Scientist: A histidine on a loop stands out at this site, near a helix carrying two glycines. The target is an anti-sigma factor antagonist from Anaerotignum: MELKFLKRNRTLIIKIDGEIDHHTCEVLRGETDRAFEKMGGKNIIFRMGGVSFMDSSGIGAIIGRYKNIQRLGGRIAVAEANERVEQIFRLSAMQSLIPSFPNIDLALEYVEGGKN

The starting design is an 84-residue helical minibinder: MDAEDEVDDIIFAFLILRRIAAEAKNSEAREIFEKLAGEFREKLDKALEELNKSGGKYVDKELVEELREIDYEAFKEIIEAISQ

A model of the two together, with the target as the first chain:
């Protein structure tokens, strides 16, 4: 699993490549929290075009970030998930908490365009 | 991550898997989940006992890893079953 971090305006964009599972989810949590503290911001976008697989621990790690961001009054979204990952999101009901968008521009519009 | 958070994460992961198995409306996925849930529950009960006895301070790391592996293997099998 590889992570790249970019900041756009008030949004931290996290590009994830590989698998998000119980072997990798602790690194995802730790690196995301560290990047958020260092780079700042209010919102998070997980850019998931390179994500090939997610398990329950991976989903939990993403939902855990939702709880943290919501507490700060920010928004979180997923972008560019493939069909398999989208199916997992639907079946897990993750999409009721964290919307998924086909591209980064729509995700940015959502997280930055909020009425808060 | 402290011991309480690790056990909470494992419980949450199990609940996610349960939802996926139920929402798939797929008998093979449900059978896979039920087959592994017994072993998972037994180990989880042990982990919860350790956590309770230690006031939330201690859980065996190998037990946590076993629980995560059970969940991972079941998840993989369930996703394969619903993808056919």
């Amino acid at each position: 699993m590889e992570l790249k971090f970019l900041k756009r305006n008030r949004t931290l964009i996290i590009k994830i490549d590989g698998e998000i599972d119980h072997h990798t989810c602790e690194v995802l949590r730790g690196e995301t929290d560290r990047a958020f503290e260092k780079m700042g911001g209010k919102n998070i976008i997980f850019r998931m075009g390179g994500v090939s697989f997610m398990d329950s621990s991976g989903i939990g790690a993403i939902i855990g970030r939702y709880k943290n961001i919501q507490r700060l009054g920010g928004r979180i979204a997923v972008a560019e998930a493939n069909e398999r990952v989208e199916q997992i999101f639907r079946l897990s009901a993750m999409q009721s908490l964290i919307p998924s968008f086909p591209n980064i521009d729509l995700a940015l519009e959502y997280v930055e365009g909020g009425k808060n | 991550m402290d011991a309480e958070d690790e056990v909470d994460d494992i419980i949450f992961a199990f609940l996610i898997l349960r939802r996926i198995a139920a929402e798939a409306k797929n008998s093979e996925a449900r059978e896979i989940f039920e087959k592994l849930a017994g072993e998972f529950r037994e180990k989880l009960d042990k982990a919860l006992e350790e956590l309770n006895k230690s006031g939330g301070k201690y859980v065996d790391k190998e037990l946590v890893e076993e629980l995560r592996e059970i969940d991972y293997e079941a998840f993989k099998e369930i996703i394969e079953a619903i993808s056919q």

Colleague: All structures and effects here come from a prediction model and may not reflect real binding. That histidine is the target's His22, and the binder approaches the site with its first and third helices.

Scientist: What's the predicted effect of the binder mutation Arg68Leu?

Colleague: Positive. Both side chains, on helix 3, rest against target His22, which may prefer an uncharged, nonpolar neighbor. This candidate becomes the current lead.

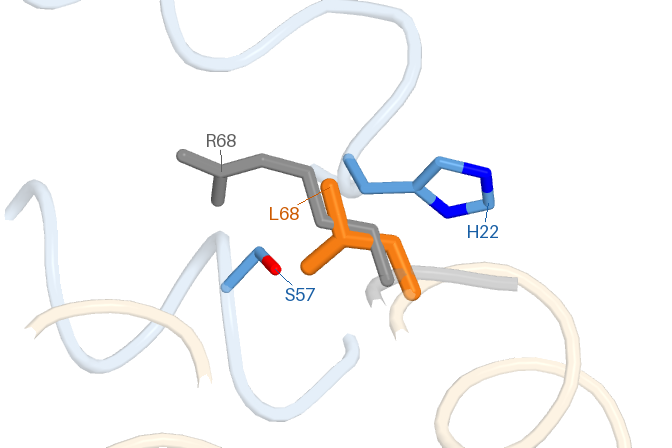
Arg68Leu near target His22 and Ser57, with the old side chain gray, the new one orange and target residues blue. Only one of the repeated predictions is pictured each time, with dashes for its possible hydrogen bonds; some don't hold up in repeat predictions, and the text doesn't count them.

Scientist: Would Glu6Ile+Phe12Tyr+Ala13Gly disrupt binding?

Colleague: Yes, severely, the model predicts. On helix 1, Phe12 lies against target Gly60 and Ile63, Ala13's backbone hydrogen-bonds to target Ser56, and Glu6 has no stable partner. The candidate cannot be placed reliably, so the cause is unclear.

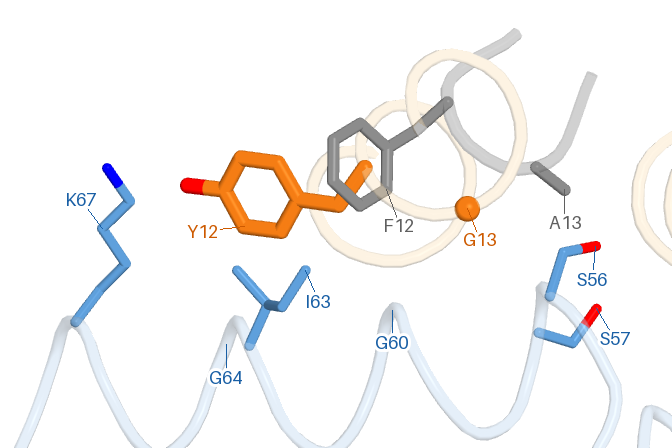
Phe12Tyr and Ala13Gly near target Ser56, Gly60 and Ile63.

Scientist: How does Phe75Tyr fare against the current lead?

Colleague: Far worse in the prediction. Phe75, on helix 3, nestles among target residues Phe53 to Ser56, Ile59 and Ile88. The candidate has no dependable docking position, perhaps because a hydroxyl is costly to bury in this largely nonpolar pocket.

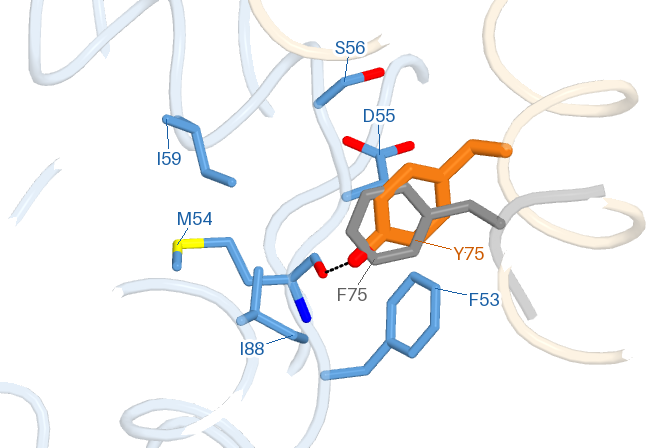
Phe75Tyr near target Phe53, Met54, Ile59 and Ile88.

Scientist: Would Tyr72Met be worth keeping?

Colleague: No, predicted binding declines sharply. Tyr72, also on helix 3, covers target Asp21, His22, Phe53 and Asp55, whereas the methionine version finds no convincing fit. This lead may rely on the ring's broad contact.

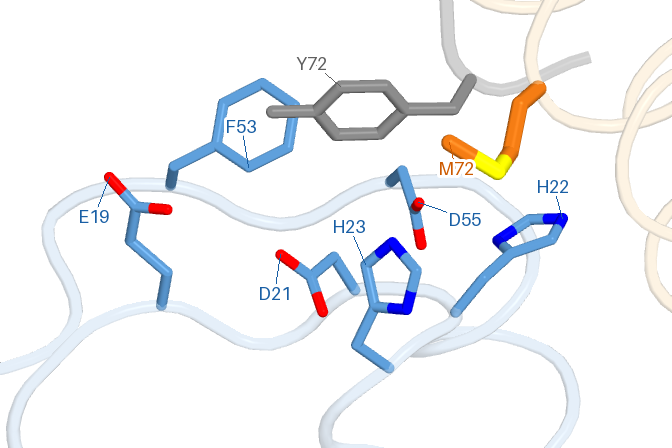
Tyr72Met near target Asp21, His22, Phe53 and Asp55.

Scientist: What's the effect of Ala13Gly+Lys61Arg+Tyr72Ala?

Colleague: Negative, as modelled. The binder shifts, and Arg61 on helix 3 gains a salt bridge to target Glu26. But Ala72 keeps only target His22, and Gly13 loses the hydrogen bond to target Ser56. The losses may outweigh the gain.

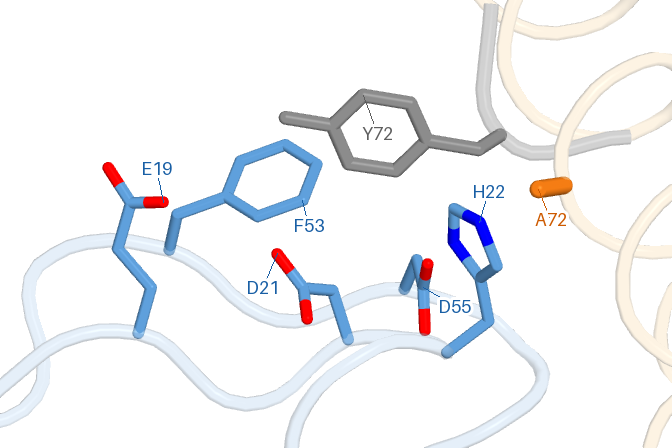
Tyr72Ala near target Asp21, His22, Phe53 and Asp55.

Scientist: Would Phe12Tyr+Glu73Lys+Ile79Met disrupt binding?

Colleague: No, it is expected to enhance it. Tyr12 adds target Gly64 and Lys67 to Gly60 and Ile63, and glycines plausibly leave room for a ring to lie flat. Met79, on helix 3, trades target Arg84 for Leu91 while keeping Ile88. Position 73 has no steady contact either way. The binder also shifts, pairing its Glu6 with target Arg29. No single mutation can take the credit, and all three enter the current lead.

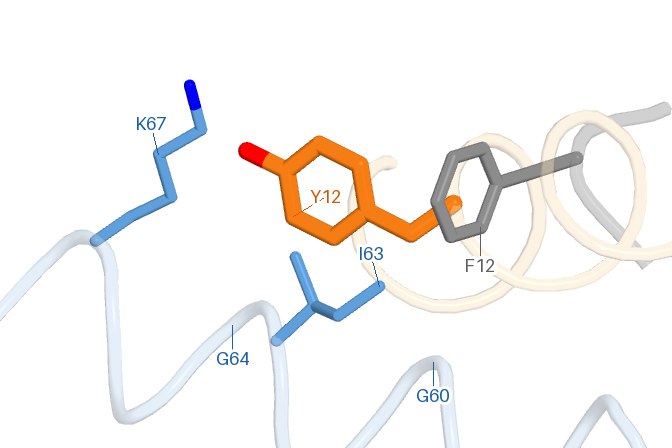
Phe12Tyr near target Gly60, Ile63, Gly64 and Lys67.

Scientist: How does Lys61Leu+Tyr72Thr fare?

Colleague: Much worse, by prediction. In the shifted lead, Lys61 forms a salt bridge with target Glu26, which leucine cannot do. Tyr72 now touches only target His22, and threonine keeps that contact and adds a hydrogen bond. The lost charge pair is a plausible cause, though it isn't isolated.

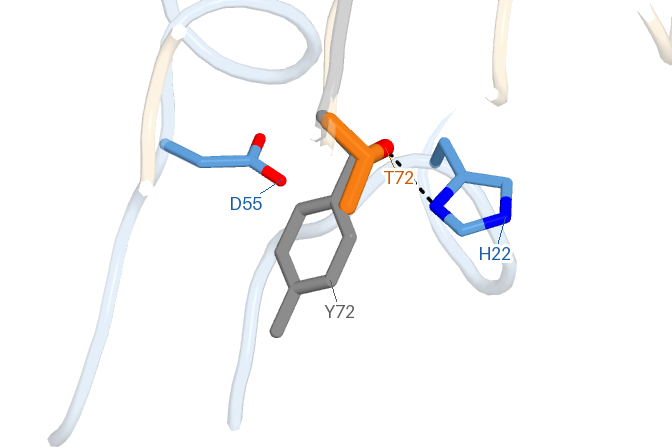
Tyr72Thr near target His22 and Asp55.

Scientist: Would Arg19Asn+Tyr72Ser+Phe75Tyr be worth keeping?

Colleague: No, computed binding drops steeply. Arg19, on helix 1, hydrogen-bonds to the backbone of target Ser92, while the shorter asparagine only grazes that region. Ser72 still meets target His22. Tyr75 gains a hydrogen bond to target Met54's backbone but loses Phe53 and Ile88, again suggesting that the pocket prefers a nonpolar ring.

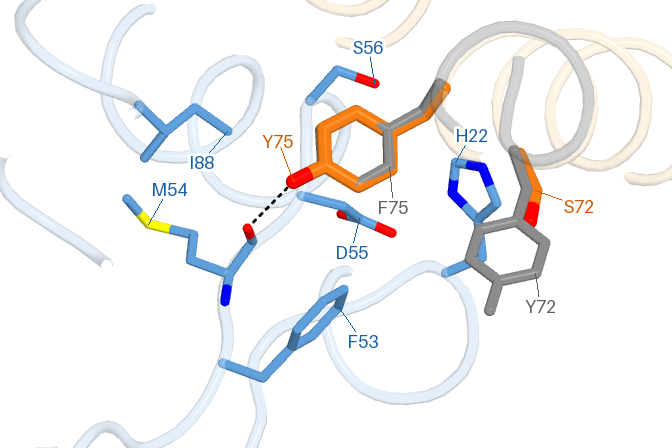
Phe75Tyr and Tyr72Ser near target His22, Phe53, Met54 and Ile88.

Scientist: What's the effect of Arg19Tyr+Phe75Arg?

Colleague: Strongly negative in the model, with no trustworthy arrangement. It removes the arginine that reaches target Ser92 and puts a charge where Phe75 meets target Phe53 and Ile88. Either could hurt.

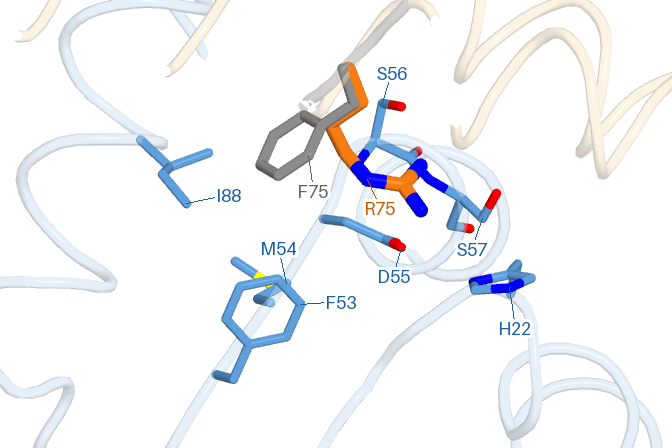
Phe75Arg laid onto the earlier design's pose, near target Phe53, Asp55 and Ile88.

Scientist: Would Met1His+Ala13Thr+Leu17His disrupt binding?

Colleague: Yes, predicted binding falls drastically, and the placement becomes uncertain. The terminal Met1 touches target Arg29, while Ala13 and Leu17 both sit against target Ser56. A branched threonine or polar histidine may suit that close approach poorly.

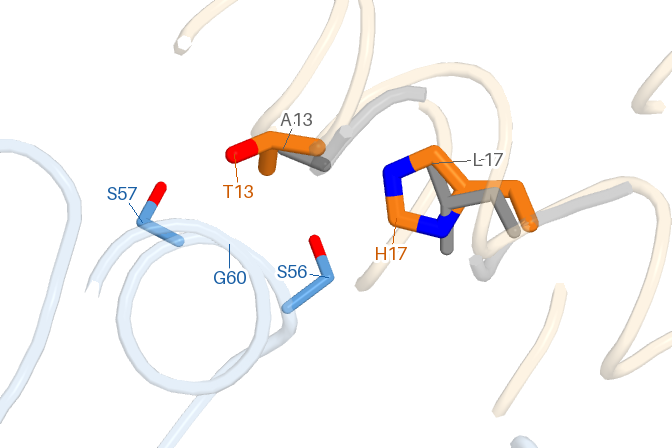
Ala13Thr and Leu17His near target Ser56, Ser57 and Gly60.

Scientist: How does Leu68Ile fare?

Colleague: Worse, according to the model. Leu68 brushes target His22, Cys25 and Ser57, and isoleucine settles against His22. Elsewhere, binder Asp9 leaves target Gly60 and Ala61, and binder Arg19 loses its hydrogen bond. Branching nearer the backbone may nudge the whole interface.

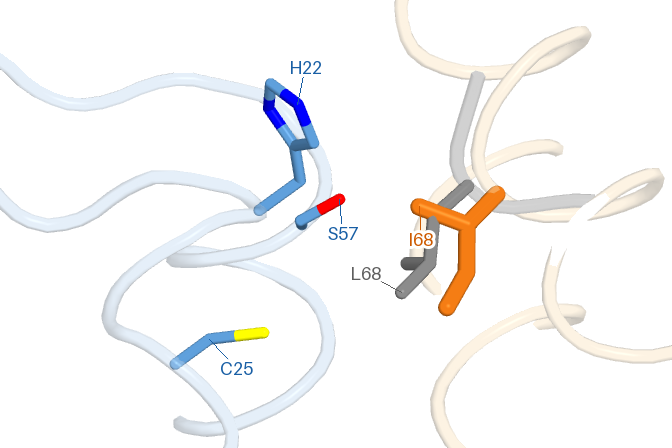
Leu68Ile near target His22, Cys25 and Ser57.

Scientist: Would Asp5Ser+Lys61Arg be worth keeping?

Colleague: Yes, predicted binding improves. Asp5, on helix 1, sits near target Asp33, while serine removes that like-charge pairing and lightly touches target Arg65. Arg61 preserves the salt bridge to target Glu26. Reduced repulsion may explain the gain, though either mutation could contribute. Both join the current lead.

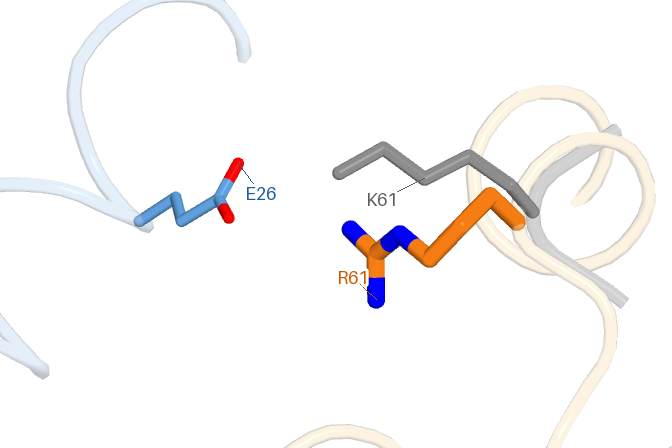
Lys61Arg near target Glu26.

Scientist: What's the effect of Asp2Glu+Glu6Ile+Ile20Met?

Colleague: Very negative, as computed. Position 2 has no lasting contact either way, and Met20, on helix 1, meets target Leu91 and Ser92 just as isoleucine does. Ile6 gives up the salt bridge to target Arg29, and binder Asp71 loses its hydrogen bond to target Ser56. Those losses may matter more than relieving Glu6's repulsion from target Glu26.

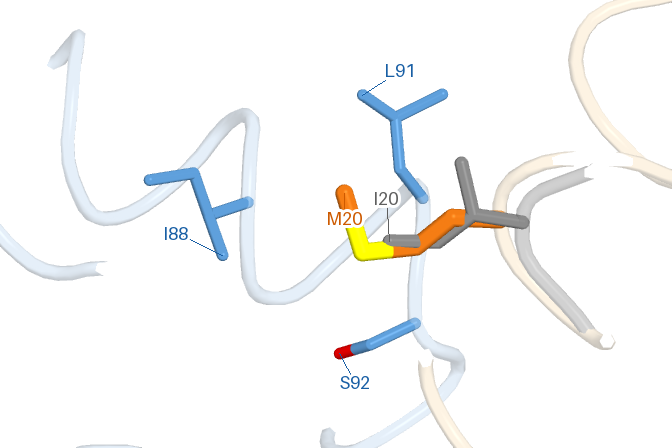
Ile20Met near target Ile88, Leu91 and Ser92.

Scientist: Would Tyr12Phe+Ile20Tyr+Tyr72Asn disrupt binding?

Colleague: Yes, a large loss is predicted, with no reliable complex. It alters the ring beside target Gly64 and Lys67, the contact with target His22, and the isoleucine against target Leu91 and Ser92. Tyrosine might crowd that last spot, but the effects can't be separated.

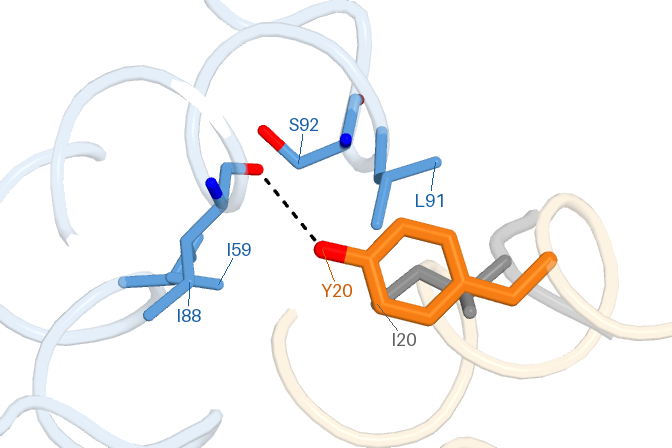
Ile20Tyr near target Ile59, Ile88, Leu91 and Ser92.

Scientist: How does Arg61Gln+Asp71Glu+Tyr72Gln fare?

Colleague: Far worse in the model, which offers no credible binding geometry. Gln61 lacks the charge to pair with target Glu26. Glu71 lengthens the helix 3 side chain that hydrogen-bonds to target Ser56, perhaps overshooting it, and Gln72 replaces the ring beside target His22.

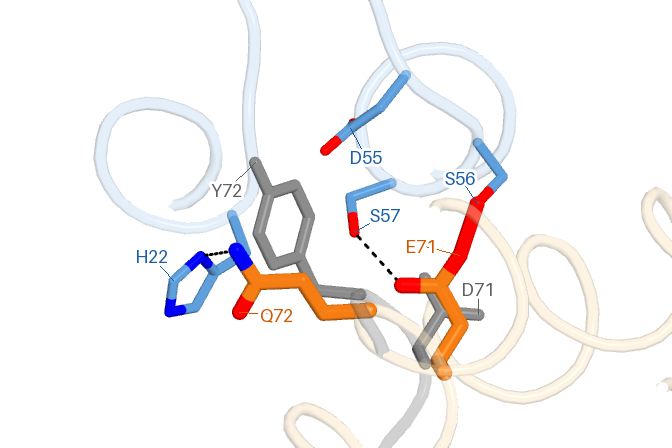
Asp71Glu and Tyr72Gln near target His22, Asp55, Ser56 and Ser57.

Scientist: Would Met1Ser+Ala13Gly+Tyr72Ala be worth keeping?

Colleague: Yes, modelled binding improves. Ser1 gives up only faint contacts around target Arg29. Gly13 skims target Ser56 and Gly60, where alanine presses on Ser56 and Ser57, and Ala72 retains target His22. Binder Asp71 gains hydrogen bonds to target Ser57, and binder Ser5 gains one to target Arg65, so smaller side chains may allow closer seating. Ala13Gly and Tyr72Ala also appear in an earlier, poorer candidate, but there the lead's Tyr72 has more contacts to lose. All three mutations are kept.

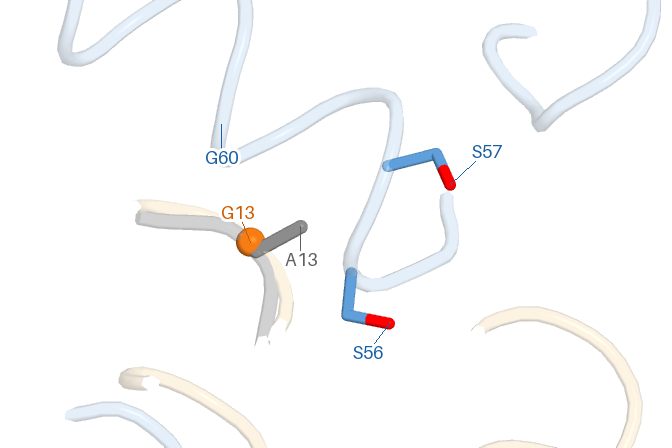
Ala13Gly near target Ser56, Ser57 and Gly60.

Scientist: Which design is best overall?

Colleague: That last candidate, with a confidently modelled interface and far better predicted binding than the start. It carries Met1Ser+Asp5Ser+Phe12Tyr+Ala13Gly+Lys61Arg+Arg68Leu+Tyr72Ala+Glu73Lys+Ile79Met, giving this sequence: SDAESEVDDIIYGFLILRRIAAEAKNSEAREIFEKLAGEFREKLDKALEELNKSGGKYVDRELVEELLEIDAKAFKEIMEAISQ

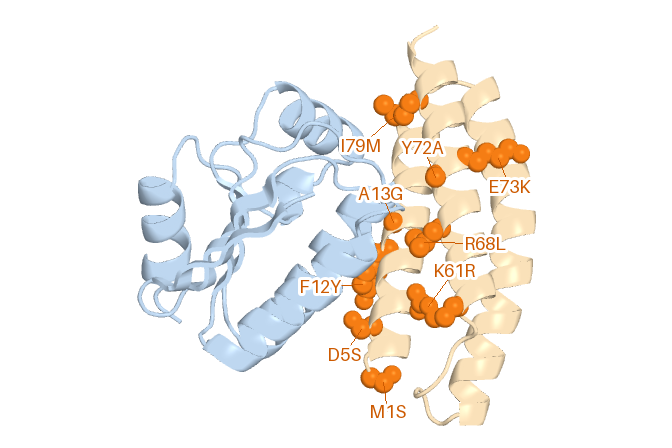
The final complex, with the target pale blue, the binder pale orange and side chains that differ from the start as orange spheres.

Scientist: So what does this target want from a binder?

Colleague: The predictions favor phenylalanine at binder position 75, against target Phe53 and Ile88, and tyrosine at 12, over target Gly60 and Gly64. Nonpolar Ile16, Ile20 and Met79 cover the patch formed by target Ile59, Ile63 and Leu91, while leucine at 68 suits target His22. Glycine at 13 and alanine at 72 work in the final setting, though not in every background.

Around that core, the favored design pairs binder Arg61 with target Glu26, binder Asp2 and Glu6 with target Arg29, and binder Asp9 with target Arg65. Binder Asp71 hydrogen-bonds to target Ser56 and Ser57, and binder Arg19 to the backbone of target Ser92.

The clearest things to avoid are tyrosine at 75, isoleucine at 68 and, while the ring there makes broad contact, methionine at 72. Combined mutations also argue, less directly, against a charge at 75, an acid at 5, added bulk at 13 or 20, and losing Glu6, Arg19 or the positive charge at 61.